Biochemist: The starting design is a 75-residue minibinder: MAKKATVKDLKEILKAKDALNEAVDNGEWSIELLIAFLKKASEANLVIIINVYEDKNGKPKYAVEVKPLSWLDQQ

Its target is a bacterial AAA family ATPase, possibly just one domain: MIILITGASHTGKTVLAQKLLEKYHYSYLSIDHLKMGLIRSGNTDLTPMDDDDTLTAYLWPIVREMIKTAVENDQNLIVEGC

A model of the two together, with the target as the first chain:
Amino acid sequence: MIILITGASHTGKTVLAQKLLEKYHYSYLSIDHLKMGLIRSGNTDLTPMDDDDTLTAYLWPIVREMIKTAVENDQNLIVEGC
Amino acid sequence: MAKKATVKDLKEILKAKDALNEAVDNGEWSIELLIAFLKKASEANLVIIINVYEDKNGKPKYAVEVKPLSWLDQQ
């Protein structure tokens, strides 16, 4: 099962993800952690100040393929982000 | 091997999703209700989308959507 937790910043989605992880022994992916990892490691010219549509267009294909890999390996995953 | 869901199983999951979203709208939200729904939904290979937001009074709420795995190819 794949769980996508979405919502604007400060809506408590990280708290919800943490509560679900306490009940389920699932893997967790923070889209924000992925974004900052790619930016700080120099793997993209994007910055945290780029508009949301630009960031989404870059990140979503990566996140989508990570989700598909989890499905292919019969793994459950919680993905949290905007 | 992932458990194969029947059409009946999917219909029951969708009814449970609607009941959960209605309970949240009526202010009856709990983490236990969400966990019970997710346990039922885990019988099928689905994508569960949980949209978290605040109502006009600043109270935290969520809405649940259910998608097939093929939805990932449409995004």

How does the binder sit?

Structural biologist: Its strand, from Leu46 to Val52, pairs with target Ile2, Leu4 and Thr6 through backbone hydrogen bonds. Its second helix covers a hydrophobic patch including target Met1, Leu16, Leu20 and Tyr24, and its third lies against target Ile67, Lys68 and Val71. All structures and binding outcomes here are computed predictions, not measurements.

Biochemist: Call the best design so far the template. How does binding shift on mutating its leucine 38 to tryptophan and aspartate 73 to tyrosine?

Structural biologist: Predicted binding shifts downward. Trp38 reaches target Tyr26 but gives up Leu20 and Tyr24, while Tyr73 replaces a salt bridge to target Lys68 with packing. Either bulk or lost charge could be responsible.

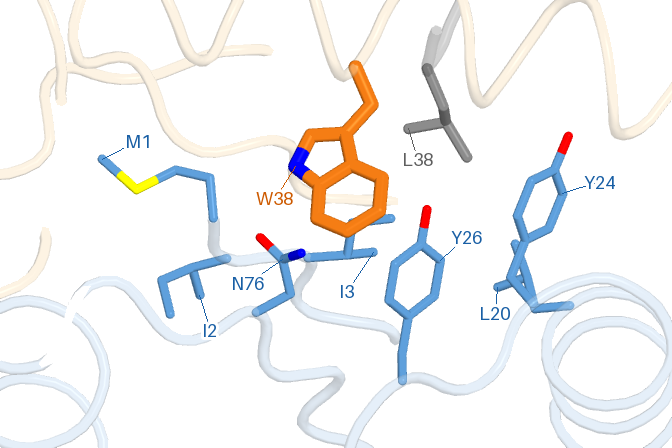
Leucine 38 to tryptophan is shown near target Leu20, Tyr24 and Tyr26, with the old side chain gray, the new orange and the target blue. In every panel, a dashed line is a polar contact in that particular model; a bond that most other predictions lack is treated as absent in the text.

Biochemist: Isoleucine 50 to phenylalanine with glutamine 75 to tyrosine: good idea or bad?

Structural biologist: Bad; modelled binding drops. Phe50 trades target Ile5 for Leu16, which binder Leu34 stops touching, so the ring may crowd the second helix. Terminal Tyr75 keeps target Trp60 and adds a backbone hydrogen bond to Arg64.

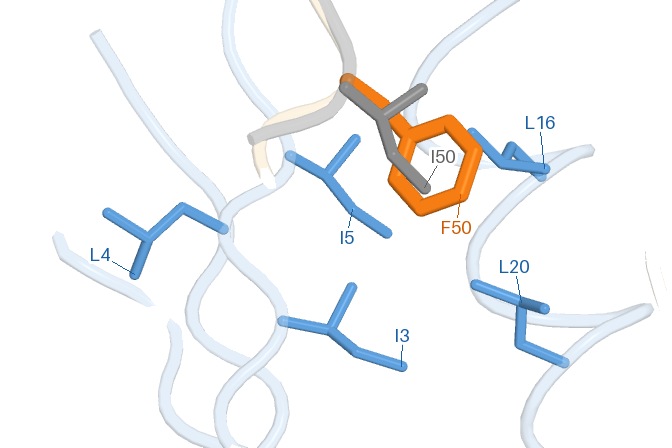
Isoleucine 50 to phenylalanine is shown with target Ile3, Ile5 and Leu16.

Biochemist: What affinity change is expected from serine 42 to isoleucine and isoleucine 49 to tyrosine?

Structural biologist: A decrease. Ile42 still meets target Met1, and Tyr49 adds a hydrogen bond to target Thr6. However, binder Val47 loses target Leu4, suggesting that neighbouring packing suffers.

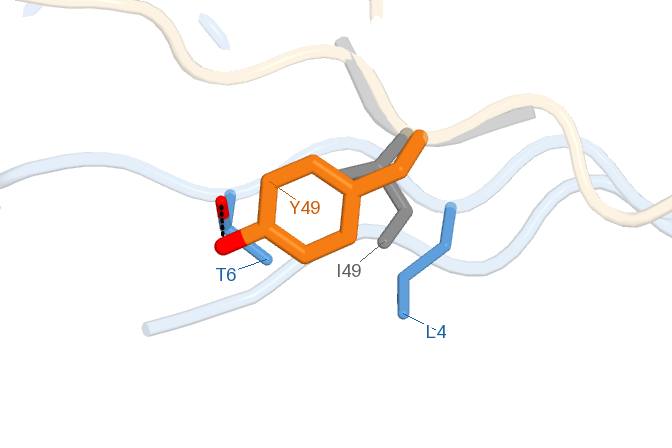
Isoleucine 49 to tyrosine appears beside target Leu4 and Thr6.

Biochemist: How does isoleucine 35 to aspartate with valine 52 to alanine rank against the template?

Structural biologist: About level in predicted binding, so the template stays. Asp35 adds a hydrogen bond to target Tyr24. Ala52 loses target Thr11 and Lys13 but keeps its backbone pairing. Gains and losses may cancel.

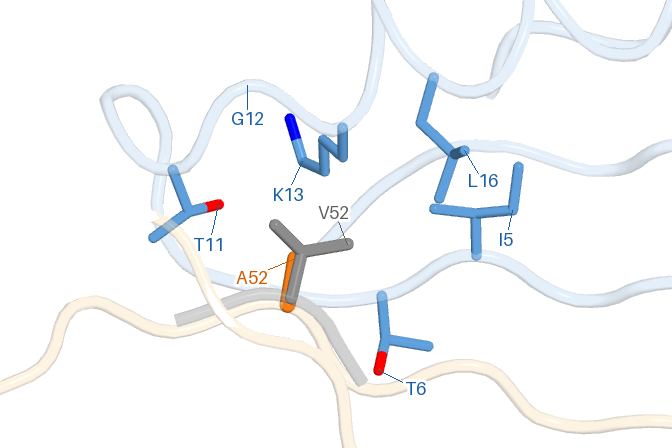
Valine 52 to alanine is shown with target Thr6, Thr11 and Lys13.

Biochemist: Does tyrosine 53 to glutamine with tryptophan 71 to isoleucine weaken the interaction?

Structural biologist: Yes, in the prediction. Position 53 only grazes target Thr11 either way. In the third helix, Trp71 rests on target Leu4, and the smaller isoleucine apparently cannot reach it.

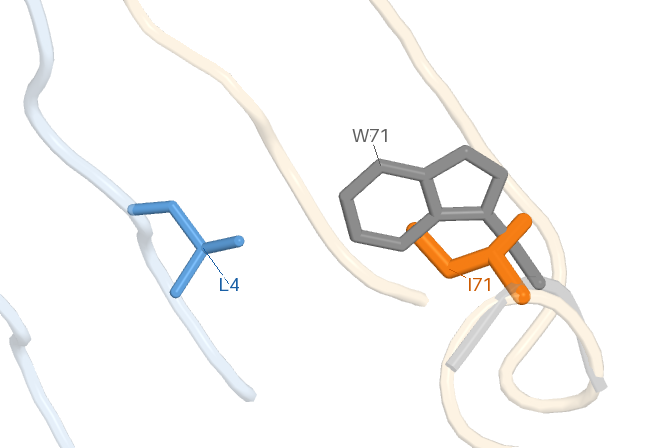
Tryptophan 71 to isoleucine appears beside target Leu4.

Biochemist: Does binding shift with leucine 34 to tyrosine and asparagine 51 to leucine?

Structural biologist: It is predicted to shift downward. Tyr34 loses leucine's hold on target Leu16. Leu51 touches target Thr6, but its nonpolar side chain cannot make asparagine's hydrogen bond.

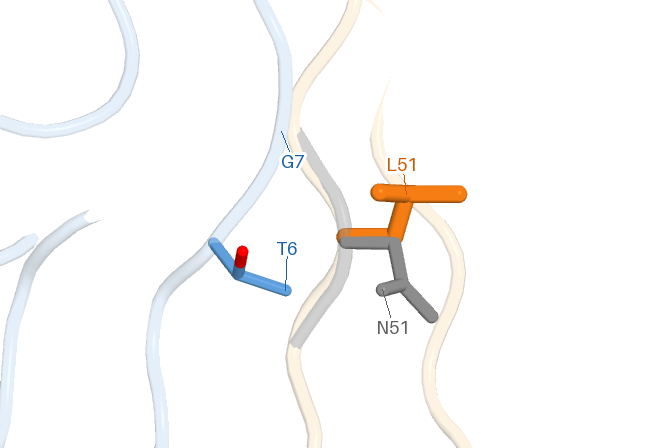
Asparagine 51 to leucine is shown with target Thr6 and Gly7.

Biochemist: Is isoleucine 35 to lysine with glutamine 75 to phenylalanine a good idea?

Structural biologist: No, computed binding drops. Both positions keep their partners, and Phe75 adds a backbone hydrogen bond to target Arg64, but binder Lys39 loses its bond to target Tyr24. Lys35 may also repel target Lys23.

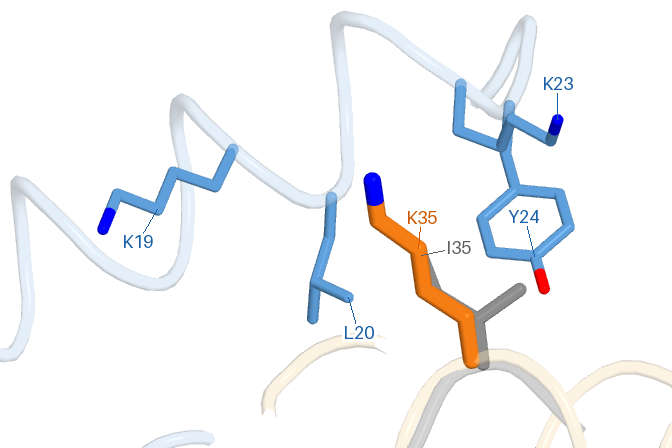
Isoleucine 35 to lysine appears near target Lys19, Lys23 and Tyr24.

Biochemist: What affinity change is expected for aspartate 9 to glutamate with lysine 40 to leucine?

Structural biologist: None to speak of. Neither helical position has a steady target contact before or after, and the template stays.

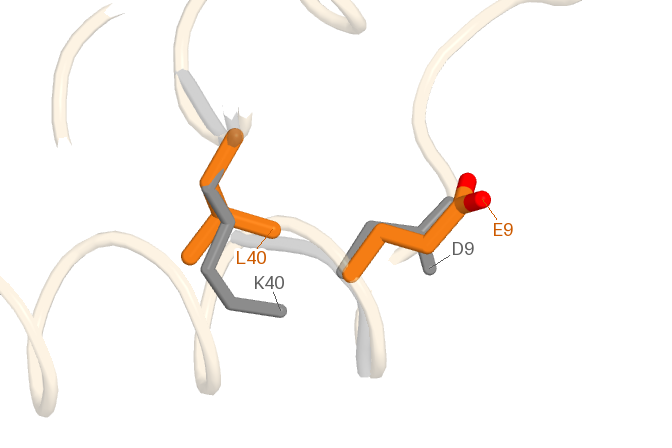
Aspartate 9 to glutamate and lysine 40 to leucine are shown, with no target residue close enough to draw.

Biochemist: Where does the variant with leucine 34 to threonine and leucine 38 to phenylalanine rank?

Structural biologist: Below the template in predicted binding. Phe38 keeps leucine's partners, while the shorter, more polar Thr34 loses target Leu16. That loss is a plausible cause, though the ring could also fit less well.

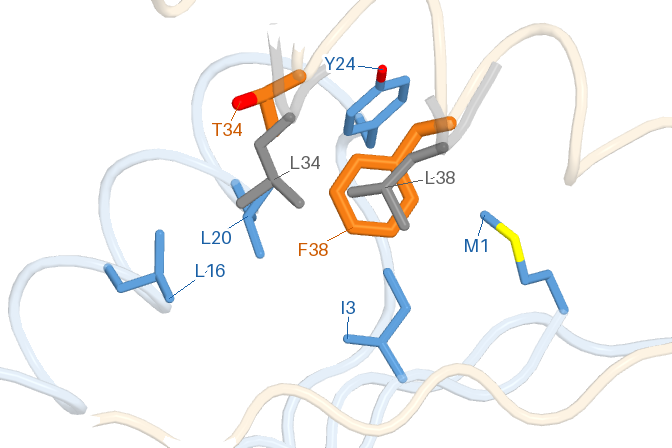
Leucine 34 to threonine and leucine 38 to phenylalanine appear with target Leu16, Leu20 and Tyr24.

Biochemist: Does pairing leucine 38 to phenylalanine with isoleucine 50 to phenylalanine weaken the interaction?

Structural biologist: Yes, the modelled interaction weakens. Both rings keep the old contacts, but Phe50 again reaches target Leu16 as binder Leu34 loses it. The patch seems to have little room for extra bulk.

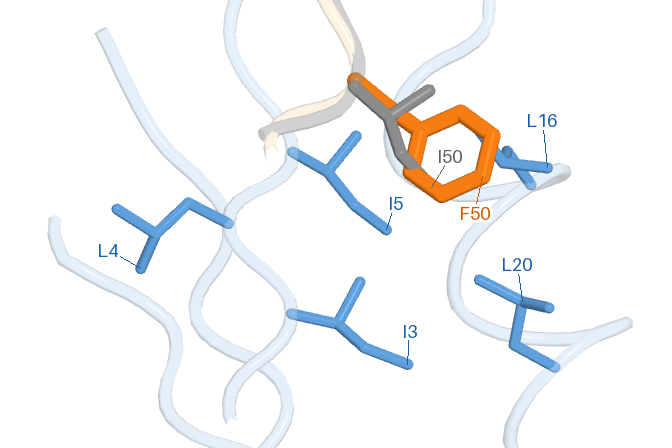
Isoleucine 50 to phenylalanine appears among target Ile3, Ile5, Leu16 and Leu20.

Biochemist: How does binding shift, if at all, with isoleucine 35 to glutamine and isoleucine 50 to glutamine?

Structural biologist: Downward, by prediction. Gln35 keeps its contacts, but Gln50 loses both the packing against target Ile3 and Ile5 and the backbone bonds to Leu4 and Thr6. Binder Val47 now pairs with target Ile2 and Leu4, suggesting that the strand slips when a polar group faces this greasy surface.

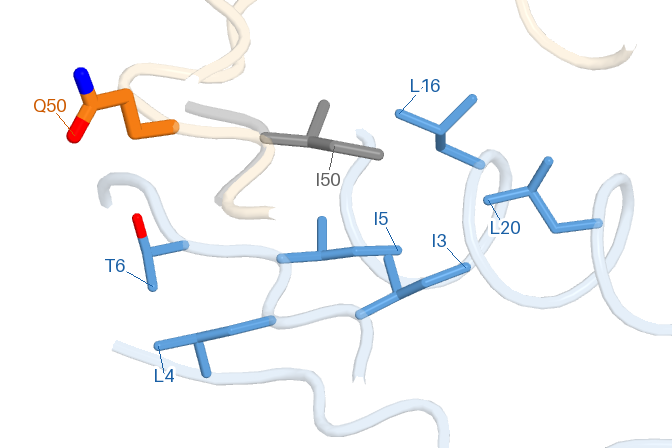
Isoleucine 50 to glutamine is shown with target Ile3, Ile5 and Thr6.

Biochemist: Leucine 34 to arginine with alanine 41 to valine: good or bad for binding?

Structural biologist: Bad; predicted binding drops sharply. Arg34 loses target Leu16, Val41 no longer brushes target Met1, and binder Leu38 loses target Ile3. A charge facing the hydrophobic patch may unseat the helix.

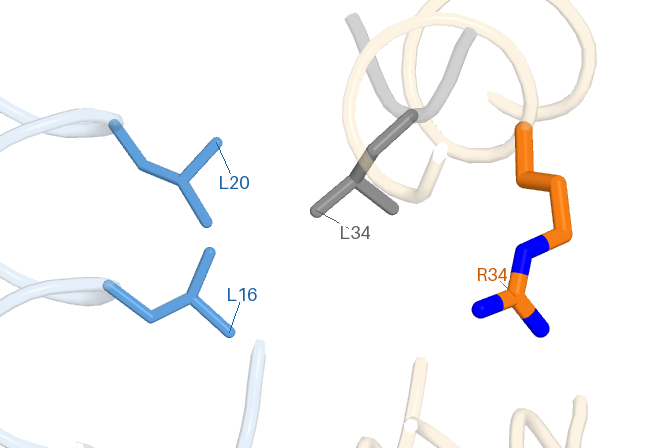
Leucine 34 to arginine appears near target Leu16 and Leu20.

Biochemist: What is the expected affinity change for leucine 46 to phenylalanine with isoleucine 48 to leucine?

Structural biologist: A large decrease. Phe46 loses the backbone pairing with target Ile2, while Leu48 keeps its bonds and adds contact with target Ile3. The strand's end may fray, perhaps helped by leucine's weaker preference for strands than isoleucine's.

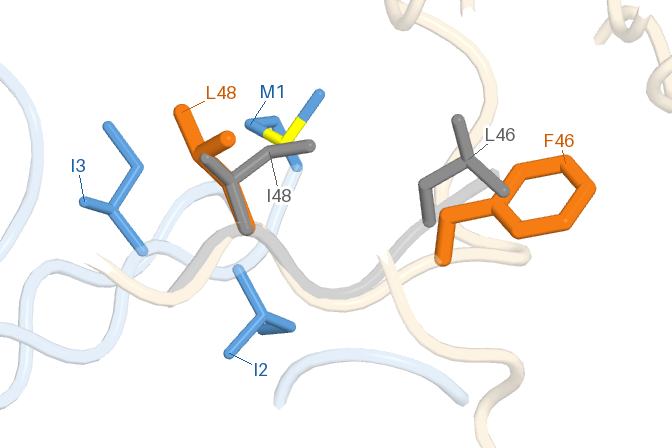
Leucine 46 to phenylalanine and isoleucine 48 to leucine appear with target Met1, Ile2 and Ile3.

Biochemist: How does mutating the binder's methionine 1 to glutamine and tryptophan 29 to glutamate rank?

Structural biologist: Above the template in predicted binding, so this variant becomes the template. Neither loop position had a steady target contact, and now Gln1 merely grazes target Asp74, while binder Leu72 loses target Lys68. The contacts don't explain the gain.

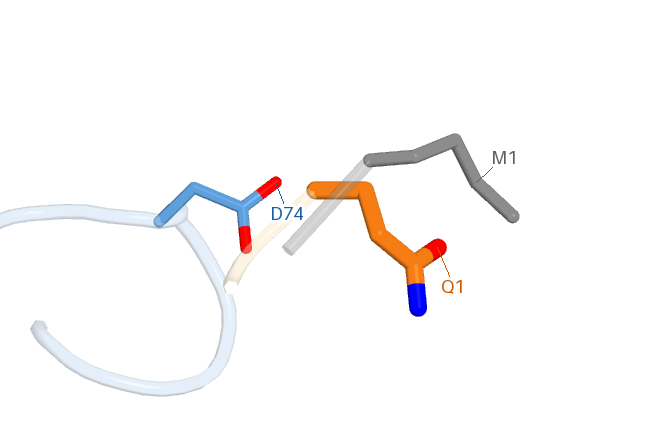
Methionine 1 to glutamine is shown near target Asp74.

Biochemist: On that template, does isoleucine 35 to glutamate with isoleucine 48 to methionine weaken the interaction?

Structural biologist: Yes, it is predicted to. Glu35 gains a salt bridge to target Lys23 but loses the backbone bond to Tyr24. Binder Met48, Leu38 and Ser42 all lose target Met1, which may outweigh the new charge pair.

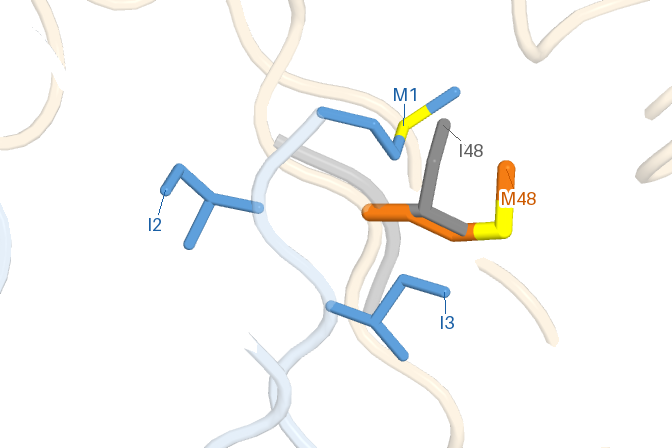
Isoleucine 48 to methionine appears beside target Met1, Ile2 and Ile3.

Biochemist: How does binding shift with serine 42 to tryptophan and isoleucine 49 to leucine?

Structural biologist: Computed binding shifts downward. Leu49 still touches target Leu4, but Trp42 leaves target Met1 for Tyr24 and Tyr26. A small residue may fit better beside that methionine.

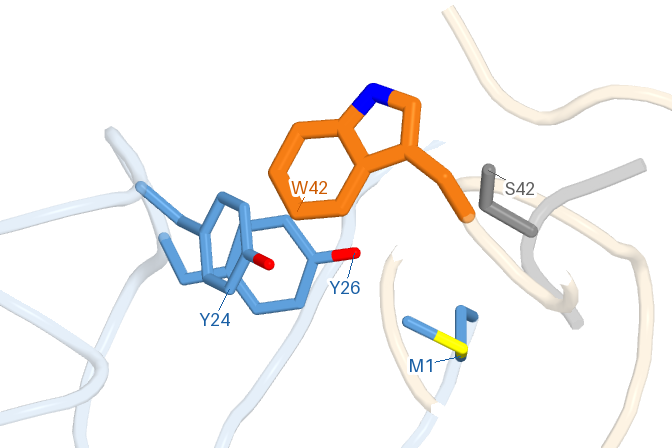
Serine 42 to tryptophan is shown with target Met1, Tyr24 and Tyr26.

Biochemist: Alanine 44 to tyrosine with leucine 69 to threonine: good idea or bad?

Structural biologist: Good; predicted affinity rises, and both mutations join the template. Tyr44, in a loop, brushes target Met1 where alanine had no steady contact, and Thr69 keeps target Val71. Binder Ile50 gains target Ile5, and binder Leu72 trades target Trp60 for Lys68. The binder may settle better, but neither mutation can be credited alone.

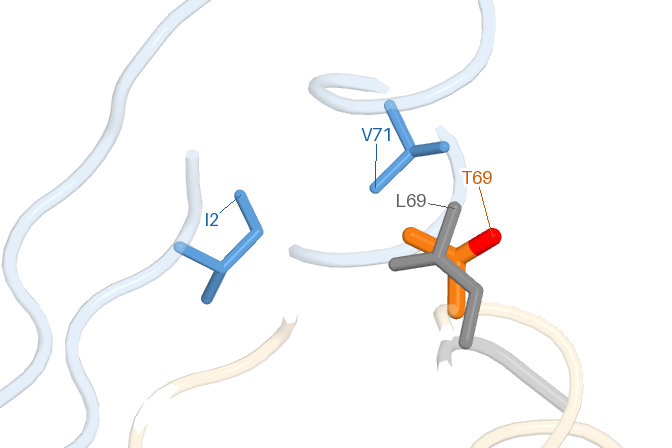
Leucine 69 to threonine appears near target Ile2 and Val71.

Biochemist: What affinity change is expected from leucine 34 to glutamate and isoleucine 35 to phenylalanine?

Structural biologist: A large decrease. Glu34 hardly reaches target Leu16, and Phe35 loses the backbone bond to target Tyr24. Packing against target Met1 and Ile5 also suffers. As with arginine, charge at position 34 seems poorly tolerated.

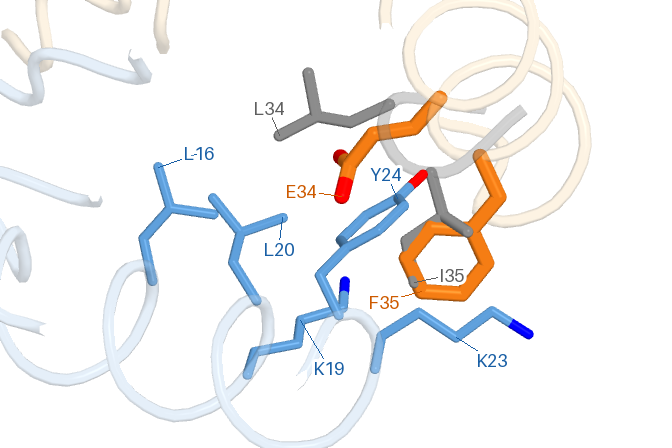
Leucine 34 to glutamate and isoleucine 35 to phenylalanine appear with target Leu16, Lys23 and Tyr24.

Biochemist: Which design comes out best overall?

Structural biologist: The one carrying methionine 1 to glutamine, tryptophan 29 to glutamate, alanine 44 to tyrosine and leucine 69 to threonine. It is predicted to bind better than the start, with a confidently modelled interface: QAKKATVKDLKEILKAKDALNEAVDNGEESIELLIAFLKKASEYNLVIIINVYEDKNGKPKYAVEVKPTSWLDQQ

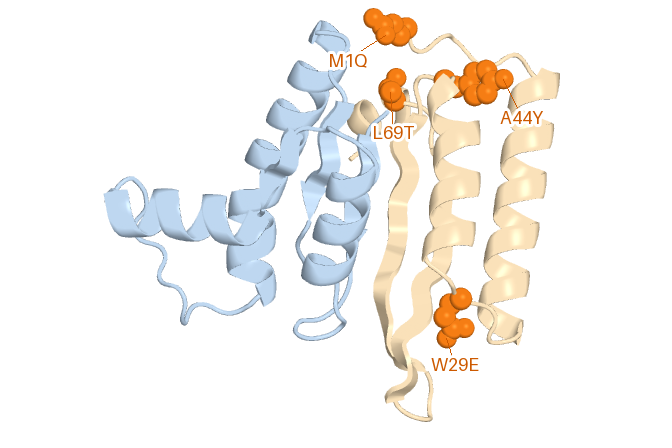
The final complex is shown with the target pale blue, the binder pale orange and the side chains that differ from the start as orange spheres.

Biochemist: So what does this target want from a binder?

Structural biologist: The predictions favor a strand paired with target Ile2, Leu4 and Thr6, carrying leucine at 46, isoleucines at 48 to 50 and a hydrogen-bonding side chain at 51. Beside it, they favor leucines at binder positions 34 and 38 on the hydrophobic patch, and a small residue at 42. In the third helix, they favor keeping Trp71 against target Leu4 and Asp73 opposite target Lys68.

Because the mutations come in pairs, these preferences are inferences. The predicted gains come from peripheral changes that leave the core residues alone. The things to avoid appear to be charge at 34, a polar side chain at 50, aromatic bulk at 38, 42, 46 or 50, and anything that breaks the strand pairing.